Q: The target is bacteriohemerythrin from Pseudodesulfovibrio: MSEAIKWNDSLSLGLEVIDEQHKKLLKIVNELICCFDRDDRDHFLKIKFSELREYTVVHFHDEEDYMVKIQYDKITEHKKQHDDLKKQVKSYQASFFHHESITKDQLIEFFRNWLLEHILDHDMSIKTFLVQKEEDDIPADDKEKNSDDETKDDSPK
The starting binder is: GETMREWFRRQLREALASMSERRRALAARLFSDYFLAFALLSGGDERPFSPEQKAIFERQFRYFASR

Backbone model:
């Protein structure tokens, strides 16, 4: 039994395409972890690391396109964070295949932190940006019903 | 000790104290889901946060407050 890192809906950014891509990242990571104990693991782990790195490039490119579309205010910093995350996986893969001292638990912990950094640190800011953008787009009438200043007793509910 | 949940709730209250009631309610909903996700990826909510984990929460609170 070793689905080490499970999807939960609290990880959702409310963006169907990006959420499905995050689910696919988790799937590849879990498959990589699952292959750790195989007799022929080096062969399959090389394939899975390559799959992860290739998909990460596609996913980060799609996120960057989306950030441009919504005029996200931290896109330059986010692109640098994407570059750093790609380097982390590349460096970890190199360390893994040159040193067999890495345990399965260490592999799991690396990917938990990698996913936490990407989804809950970097991408959380996108979710926050969108939620506040939606707040700014609420019609003035609805905004007044929810506003900080409502003495208007006409809210009869 | 202070649990992750207790630390998180205190930080949220302190970071948002100057905001309107509407913005506090929005933040509470947003960051409650966030805390749950963070706890799940960190392996549970029974351990204290590391300095790195606290920094992540602080960055996200600061970003929300700046917007």
């Amino acid at each position: 039994m070793s689905e080490a890192i499970k999807w939960n809906d609290s990880l959702s950014l409310g963006l169907e395409v990006i959420d499905e891509q995050h689910k696919k990242l988790l799937k590849i990571v879990n498959e990589l972890i699952c292959c750790f104990d195989r007799d022929d693991r080096d062969h399959f782990l090389k394939i899975k690391f390559s799959e992860l790195r290739e998909y990460t490039v596609v996913h980060f490119h799609d996120e960057e396109d989306y950030m441009v579309k919504i005029q996200y205010d931290k896109i330059t910093e986010h692109k640098k964070q994407h570059d750093d995350l790609k380097k982390q996986v590349k460096s970890y893969q190199a360390s893994f295949f040159h040193h067999e001292s890495i345990t399965k638990d260490q592999l799991i912990e690396f990917f938990r932190n990698w996913l936490l950094e990407h989804i809950l640190d970097h991408d959380m800011s996108i979710k926050t940006f969108l939620v506040q953008k939606e707040e700014d787009d609420i019609p003035a009438d609805d905004k007044e019903k929810n506003s900080d200043d409502e003495t208007k007793d006409d809210s009869p509910k | 000790g202070e649990t992750m949940r207790e630390w998180f709730r205190r930080q949220l209250r302190e970071a948002l104290a100057s905001m309107s009631e509407r913005r506090r309610a929005l933040a509470a909903r947003l960051f409650s889901d966030y805390f749950l996700a963070f706890a799940l990826l960190s392996g549970g909510d029974e351990r204290p946060f590391s300095p790195e984990q606290k920094a992540i929460f602080e960055r996200q609170f600061r970003y929300f407050a700046s917007r």

A: All structures and binding effects here are computed predictions, not experimental findings.

Q: Up, down, or flat: predicted binding after changing the binder's alanine 37 to arginine?

A: Far down. Ala37 nestles against the target's Ser10, Leu11 and Leu120, and with arginine no reliable complex emerges. The long, charged side chain probably cannot fit there.

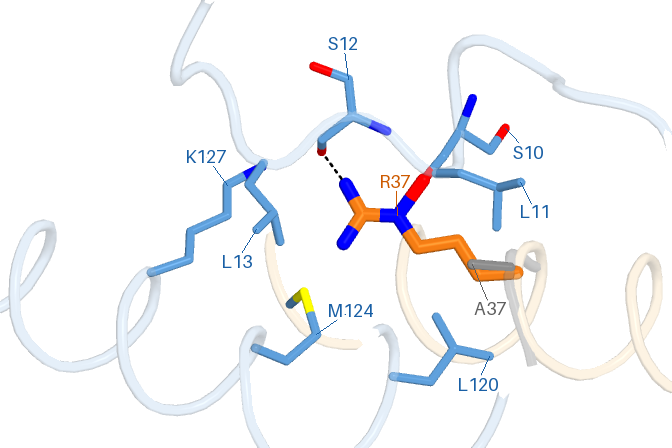
Alanine 37 to arginine near target Ser10, Leu11 and Leu120, with the old side chain gray, the new one orange and target residues blue. Only one of the repeated predictions is pictured each time, with dashes for its possible hydrogen bonds; some don't hold up in repeat predictions, and the text doesn't count them.

Q: Will glutamine 60 to tryptophan let the binder engage the target more strongly?

A: No, about as strongly in the model, so the starting design stays. Gln60 hydrogen-bonds to the target's Asp121 and Ser125. Tryptophan gives up those bonds but keeps contact with target Met124 and bonds to Thr128, apparently an even trade.

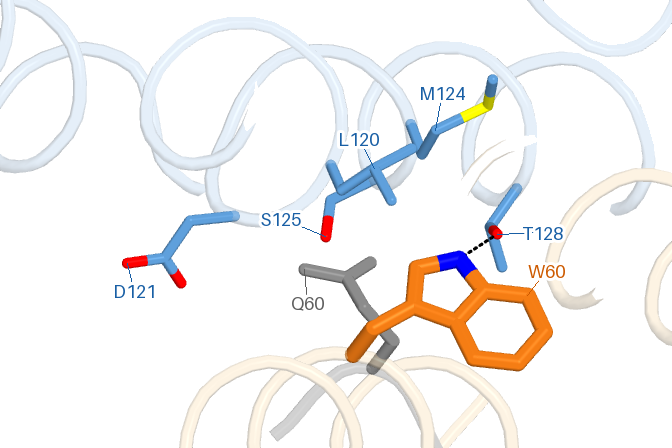
Glutamine 60 to tryptophan near target Asp121, Met124, Ser125 and Thr128.

Q: Assess whether aspartate 33 to glycine damages binding.

A: It does; predicted binding suffers. Both residues only graze the target's Ser10, but the binder's Gln60 loses a hydrogen bond to target Asp121. Flexible glycine may loosen the binder's second helix.

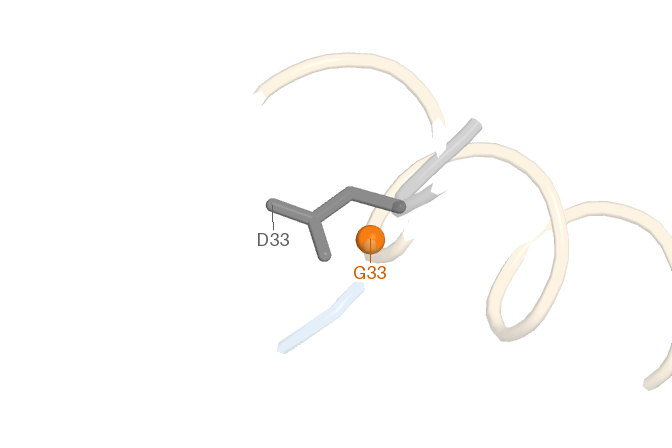
Aspartate 33 to glycine, with no target residue close enough to draw.

Q: Up, down, or flat after glutamate 52 to tyrosine?

A: Up, in the prediction, making this the best design so far. Glu52, in the binder's third helix, has no lasting target contact. Tyrosine rests against the target's Leu116 and hydrogen-bonds to Glu117, plausibly suiting a patch that is both greasy and polar.

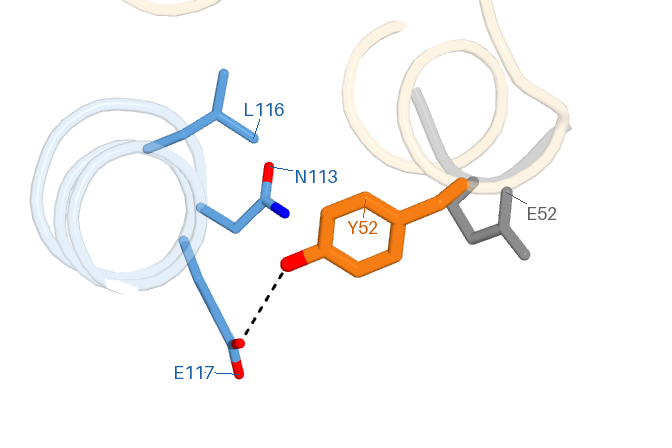
Glutamate 52 to tyrosine near target Leu116 and Glu117.

Q: With Tyr52 kept, will serine 20 to proline strengthen engagement?

A: No, it is predicted to weaken it. Neither residue at this loop position holds the target, yet the binder's Leu30, Phe31 and Asp33 lose contacts. Rigid proline may shift the helix that follows.

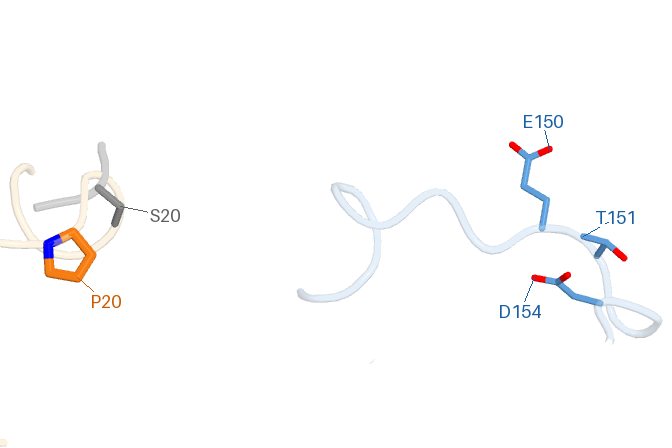
Serine 20 to proline near target Glu150, Thr151 and Asp154.

Q: Assess whether phenylalanine 38 to leucine damages binding.

A: It does; modelled binding suffers badly. Phe38, in the second helix, spans the target's Leu116 and Leu120, while leucine reaches only Leu120. Nearby binder residues lose hydrophobic contacts too, suggesting the ring helps seat the helix.

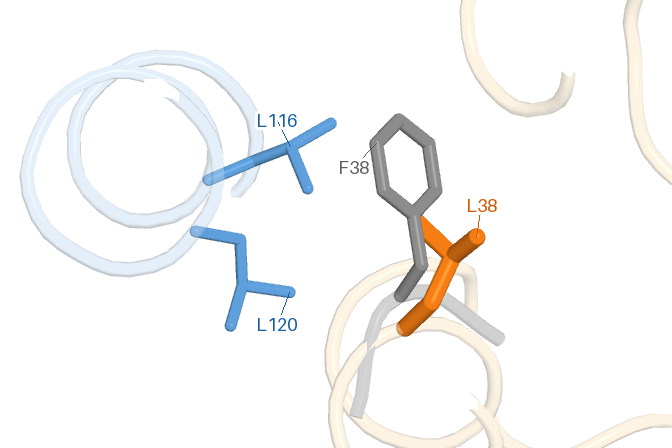
Phenylalanine 38 to leucine near target Leu116 and Leu120.

Q: Up, down, or flat after leucine 26 to threonine?

A: Down, by prediction. Leu26, in the same helix, lies against the target's Val131. Threonine hydrogen-bonds to target Glu135 instead, which seems a poor substitute for that nonpolar contact.

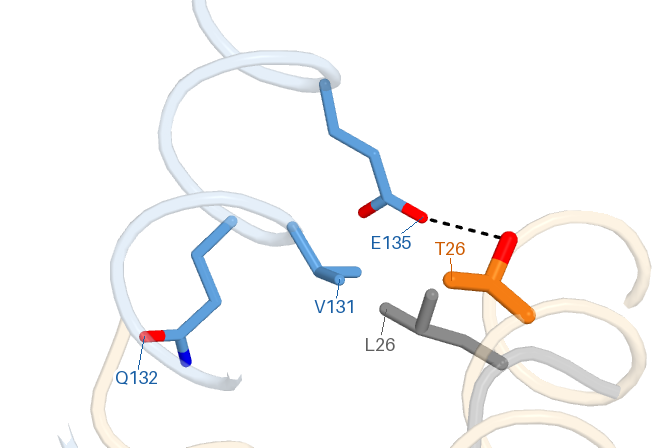
Leucine 26 to threonine near target Val131 and Glu135.

Q: Will phenylalanine 38 to leucine plus leucine 40 to alanine strengthen engagement?

A: No, predicted binding falls, though less than with Leu38 alone. Leucine now reaches both Leu116 and Leu120 on the target, while binder position 40 trades target Leu11 for Asn8. Alanine may let the helix settle differently, without restoring the original fit.

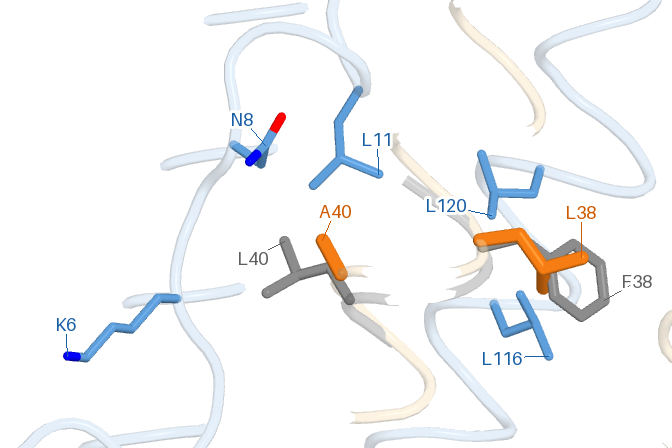
Phenylalanine 38 to leucine and leucine 40 to alanine near target Asn8, Leu11, Leu116 and Leu120.

Q: Assess whether arginine 23 to tyrosine damages binding.

A: It does; predicted binding suffers severely, with no dependable placement of the binder. Arg23, early in the second helix, only brushes the target's Gln132, so its contacts don't explain the drop.

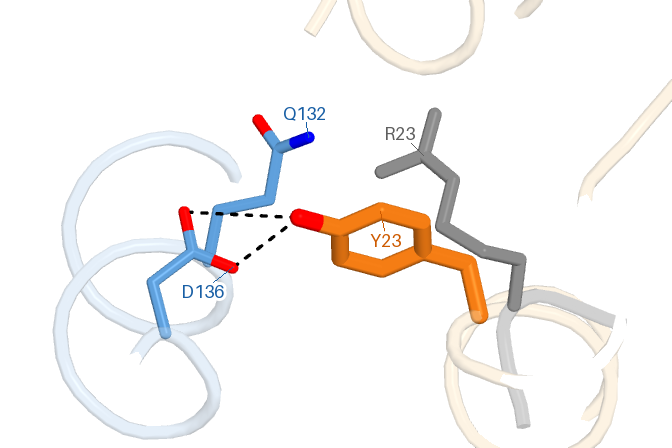
Arginine 23 to tyrosine near target Gln132 and Asp136.

Q: Up, down, or flat after serine 20 to proline plus arginine 22 to proline?

A: Down, the model says. Binder position 20 still makes no lasting contact, and Pro22 forfeits arginine's salt bridge to the target's Glu135. Pro20 alone already hurts, so the lost bridge's cost is unclear.

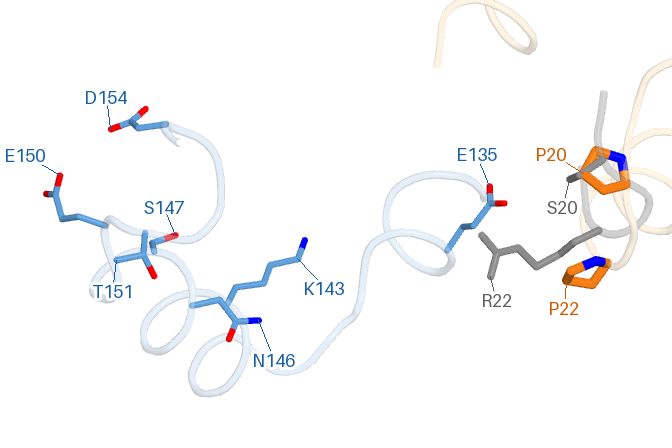
Serine 20 and arginine 22 to proline near target Glu135, Lys143 and Glu150.

Q: Will tyrosine 34 to histidine plus serine 42 to alanine strengthen engagement?

A: No, predicted binding is far weaker. Histidine keeps Tyr34's contacts with the target's Leu120 and Met124 but loses its hydrogen bond to the Leu120 backbone. Binder position 42 hardly meets the target either way. The missing bond is a likely cause, though neither change is tried alone.

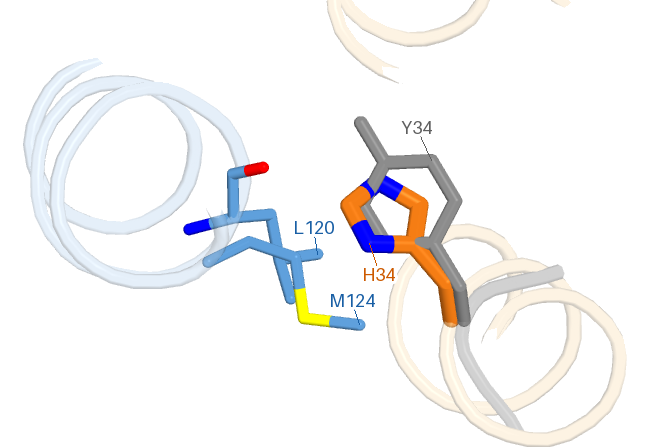
Tyrosine 34 to histidine near target Leu120 and Met124.

Q: Assess whether glutamate 21 to glutamine plus tyrosine 63 to arginine damages binding.

A: It does; computed binding suffers heavily. Binder position 21 has no lasting contact before or after. Tyr63, in the third helix, hydrogen-bonds to the target's Asp73 and leans on Lys74, Ser125 and Thr128; arginine abandons these for a salt bridge with target Asp121. Losing the ring's broad contact probably matters, but the changes aren't separated.

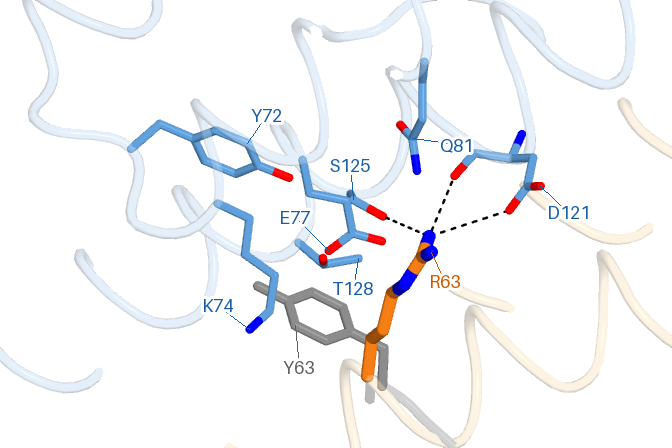
Tyrosine 63 to arginine near target Lys74, Asp121, Ser125 and Thr128.

Q: Up, down, or flat after arginine 13 to phenylalanine?

A: Flat in the model, and the change is not kept. Neither side chain at this first-helix position makes lasting contact with the target.

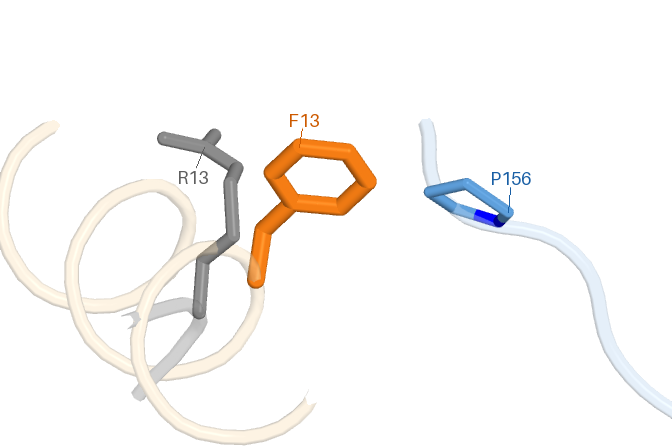
Arginine 13 to phenylalanine near target Pro156.

Q: Will leucine 36 to glutamate plus arginine 67 to leucine strengthen engagement?

A: Yes, predicted binding is stronger, and both join Tyr52 in the best design so far. Glu36 settles against the target's Ser10, which leucine only skims. At the binder's end, Leu67 gives up a salt bridge with target Asp73 and contact with Phe129, lying against Thr128 and Gln132. Closer fit at either site could explain the gain.

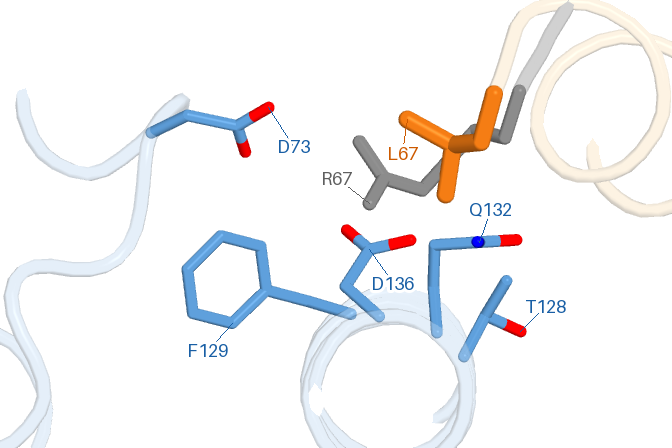
Arginine 67 to leucine near target Asp73, Thr128, Phe129 and Gln132.

Q: Assess whether serine 20 to proline plus leucine 40 to alanine damages that design's binding.

A: It does; predicted binding suffers greatly. Pro20 again makes no lasting contact, Ala40 loses leucine's hold on the target's Leu11, and the binder's Leu41 leaves target Leu115. Thinner hydrophobic contact may compound the proline's harm.

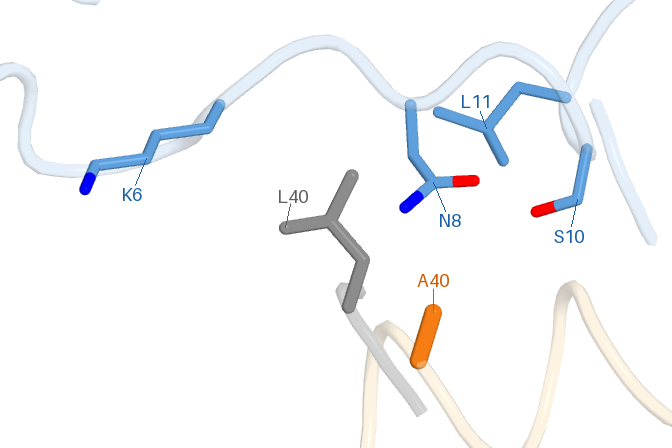
Leucine 40 to alanine near target Asn8, Ser10 and Leu11.

Q: Up, down, or flat after alanine 37 to serine?

A: Up, by prediction, and Ser37 joins the best design so far. It keeps alanine's contacts with the target's Ser10, Leu11 and Leu120, while hydrogen-bonding to Ser10 and to the backbone of both Ser10 and Leu11. A small hydroxyl seems to fit where arginine cannot.

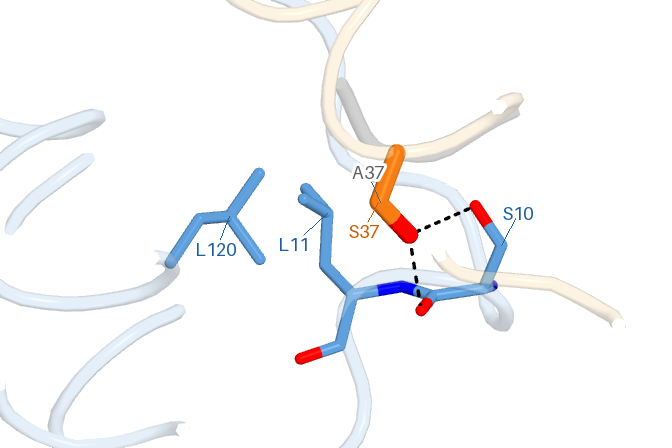
Alanine 37 to serine near target Ser10, Leu11 and Leu120.

Q: On that design, will leucine 26 to threonine strengthen engagement?

A: No, predicted binding is much weaker. Leu26 here touches the target's Val131 and Glu135. Threonine bonds to Glu135 but again loses Val131, reinforcing the case for a nonpolar side chain.

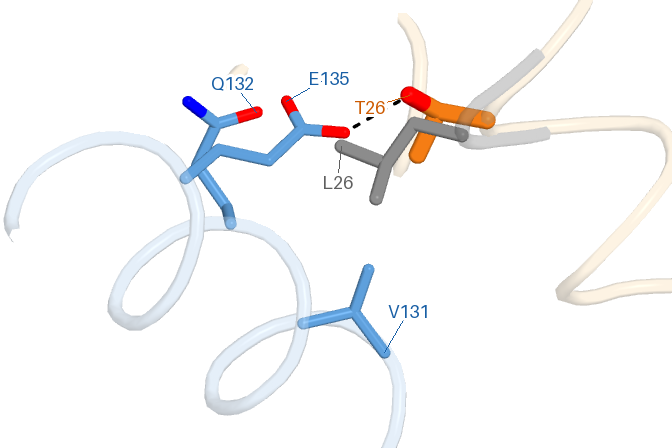
Leucine 26 to threonine near target Val131, Gln132 and Glu135.

Q: Which design is best overall?

A: The one carrying glutamate 52 to tyrosine, leucine 36 to glutamate, arginine 67 to leucine and alanine 37 to serine. Its predicted binding is far better than the start's, with a confidently modelled interface, although Tyr52 and Glu36 no longer show steady target contacts.

Its sequence is: GETMREWFRRQLREALASMSERRRALAARLFSDYFESFALLSGGDERPFSPYQKAIFERQFRYFASL

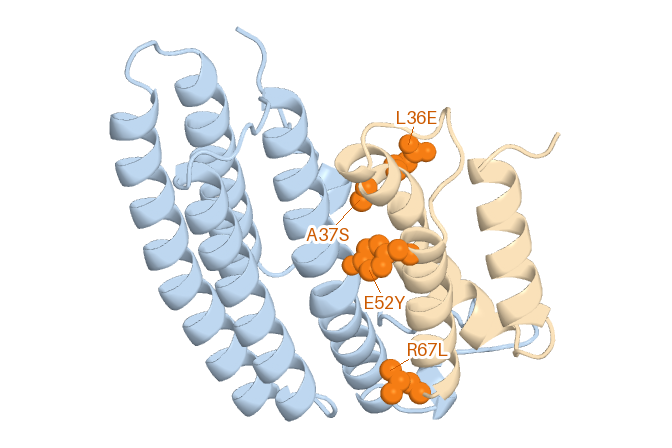
The final complex, with the target pale blue, the binder pale orange and changed side chains as orange spheres.

Q: What does this target want from a binder?

A: The predictions favor a hydrophobic second helix, with the binder's Phe38, Leu40 and Leu41 covering target Leu11, Leu115, Leu116 and Leu120, and the binder's Leu26 on target Val131. Binder position 37 needs a small side chain, preferably serine, and Tyr34 supplies a bond to the target's backbone.

In the third helix, they favor tyrosine at 52 and apparently at 63, while 60 accepts glutamine or tryptophan. The binder's Arg22 and Arg59 pair with target Glu135 and Asp121, and Glu36 and Leu67 are favored as a pair.

They argue against arginine at binder position 37, leucine at 38 and threonine at 26. Proline at 20, tyrosine at 23 and glycine at 33 are also best avoided, even though those positions have little direct contact with the target.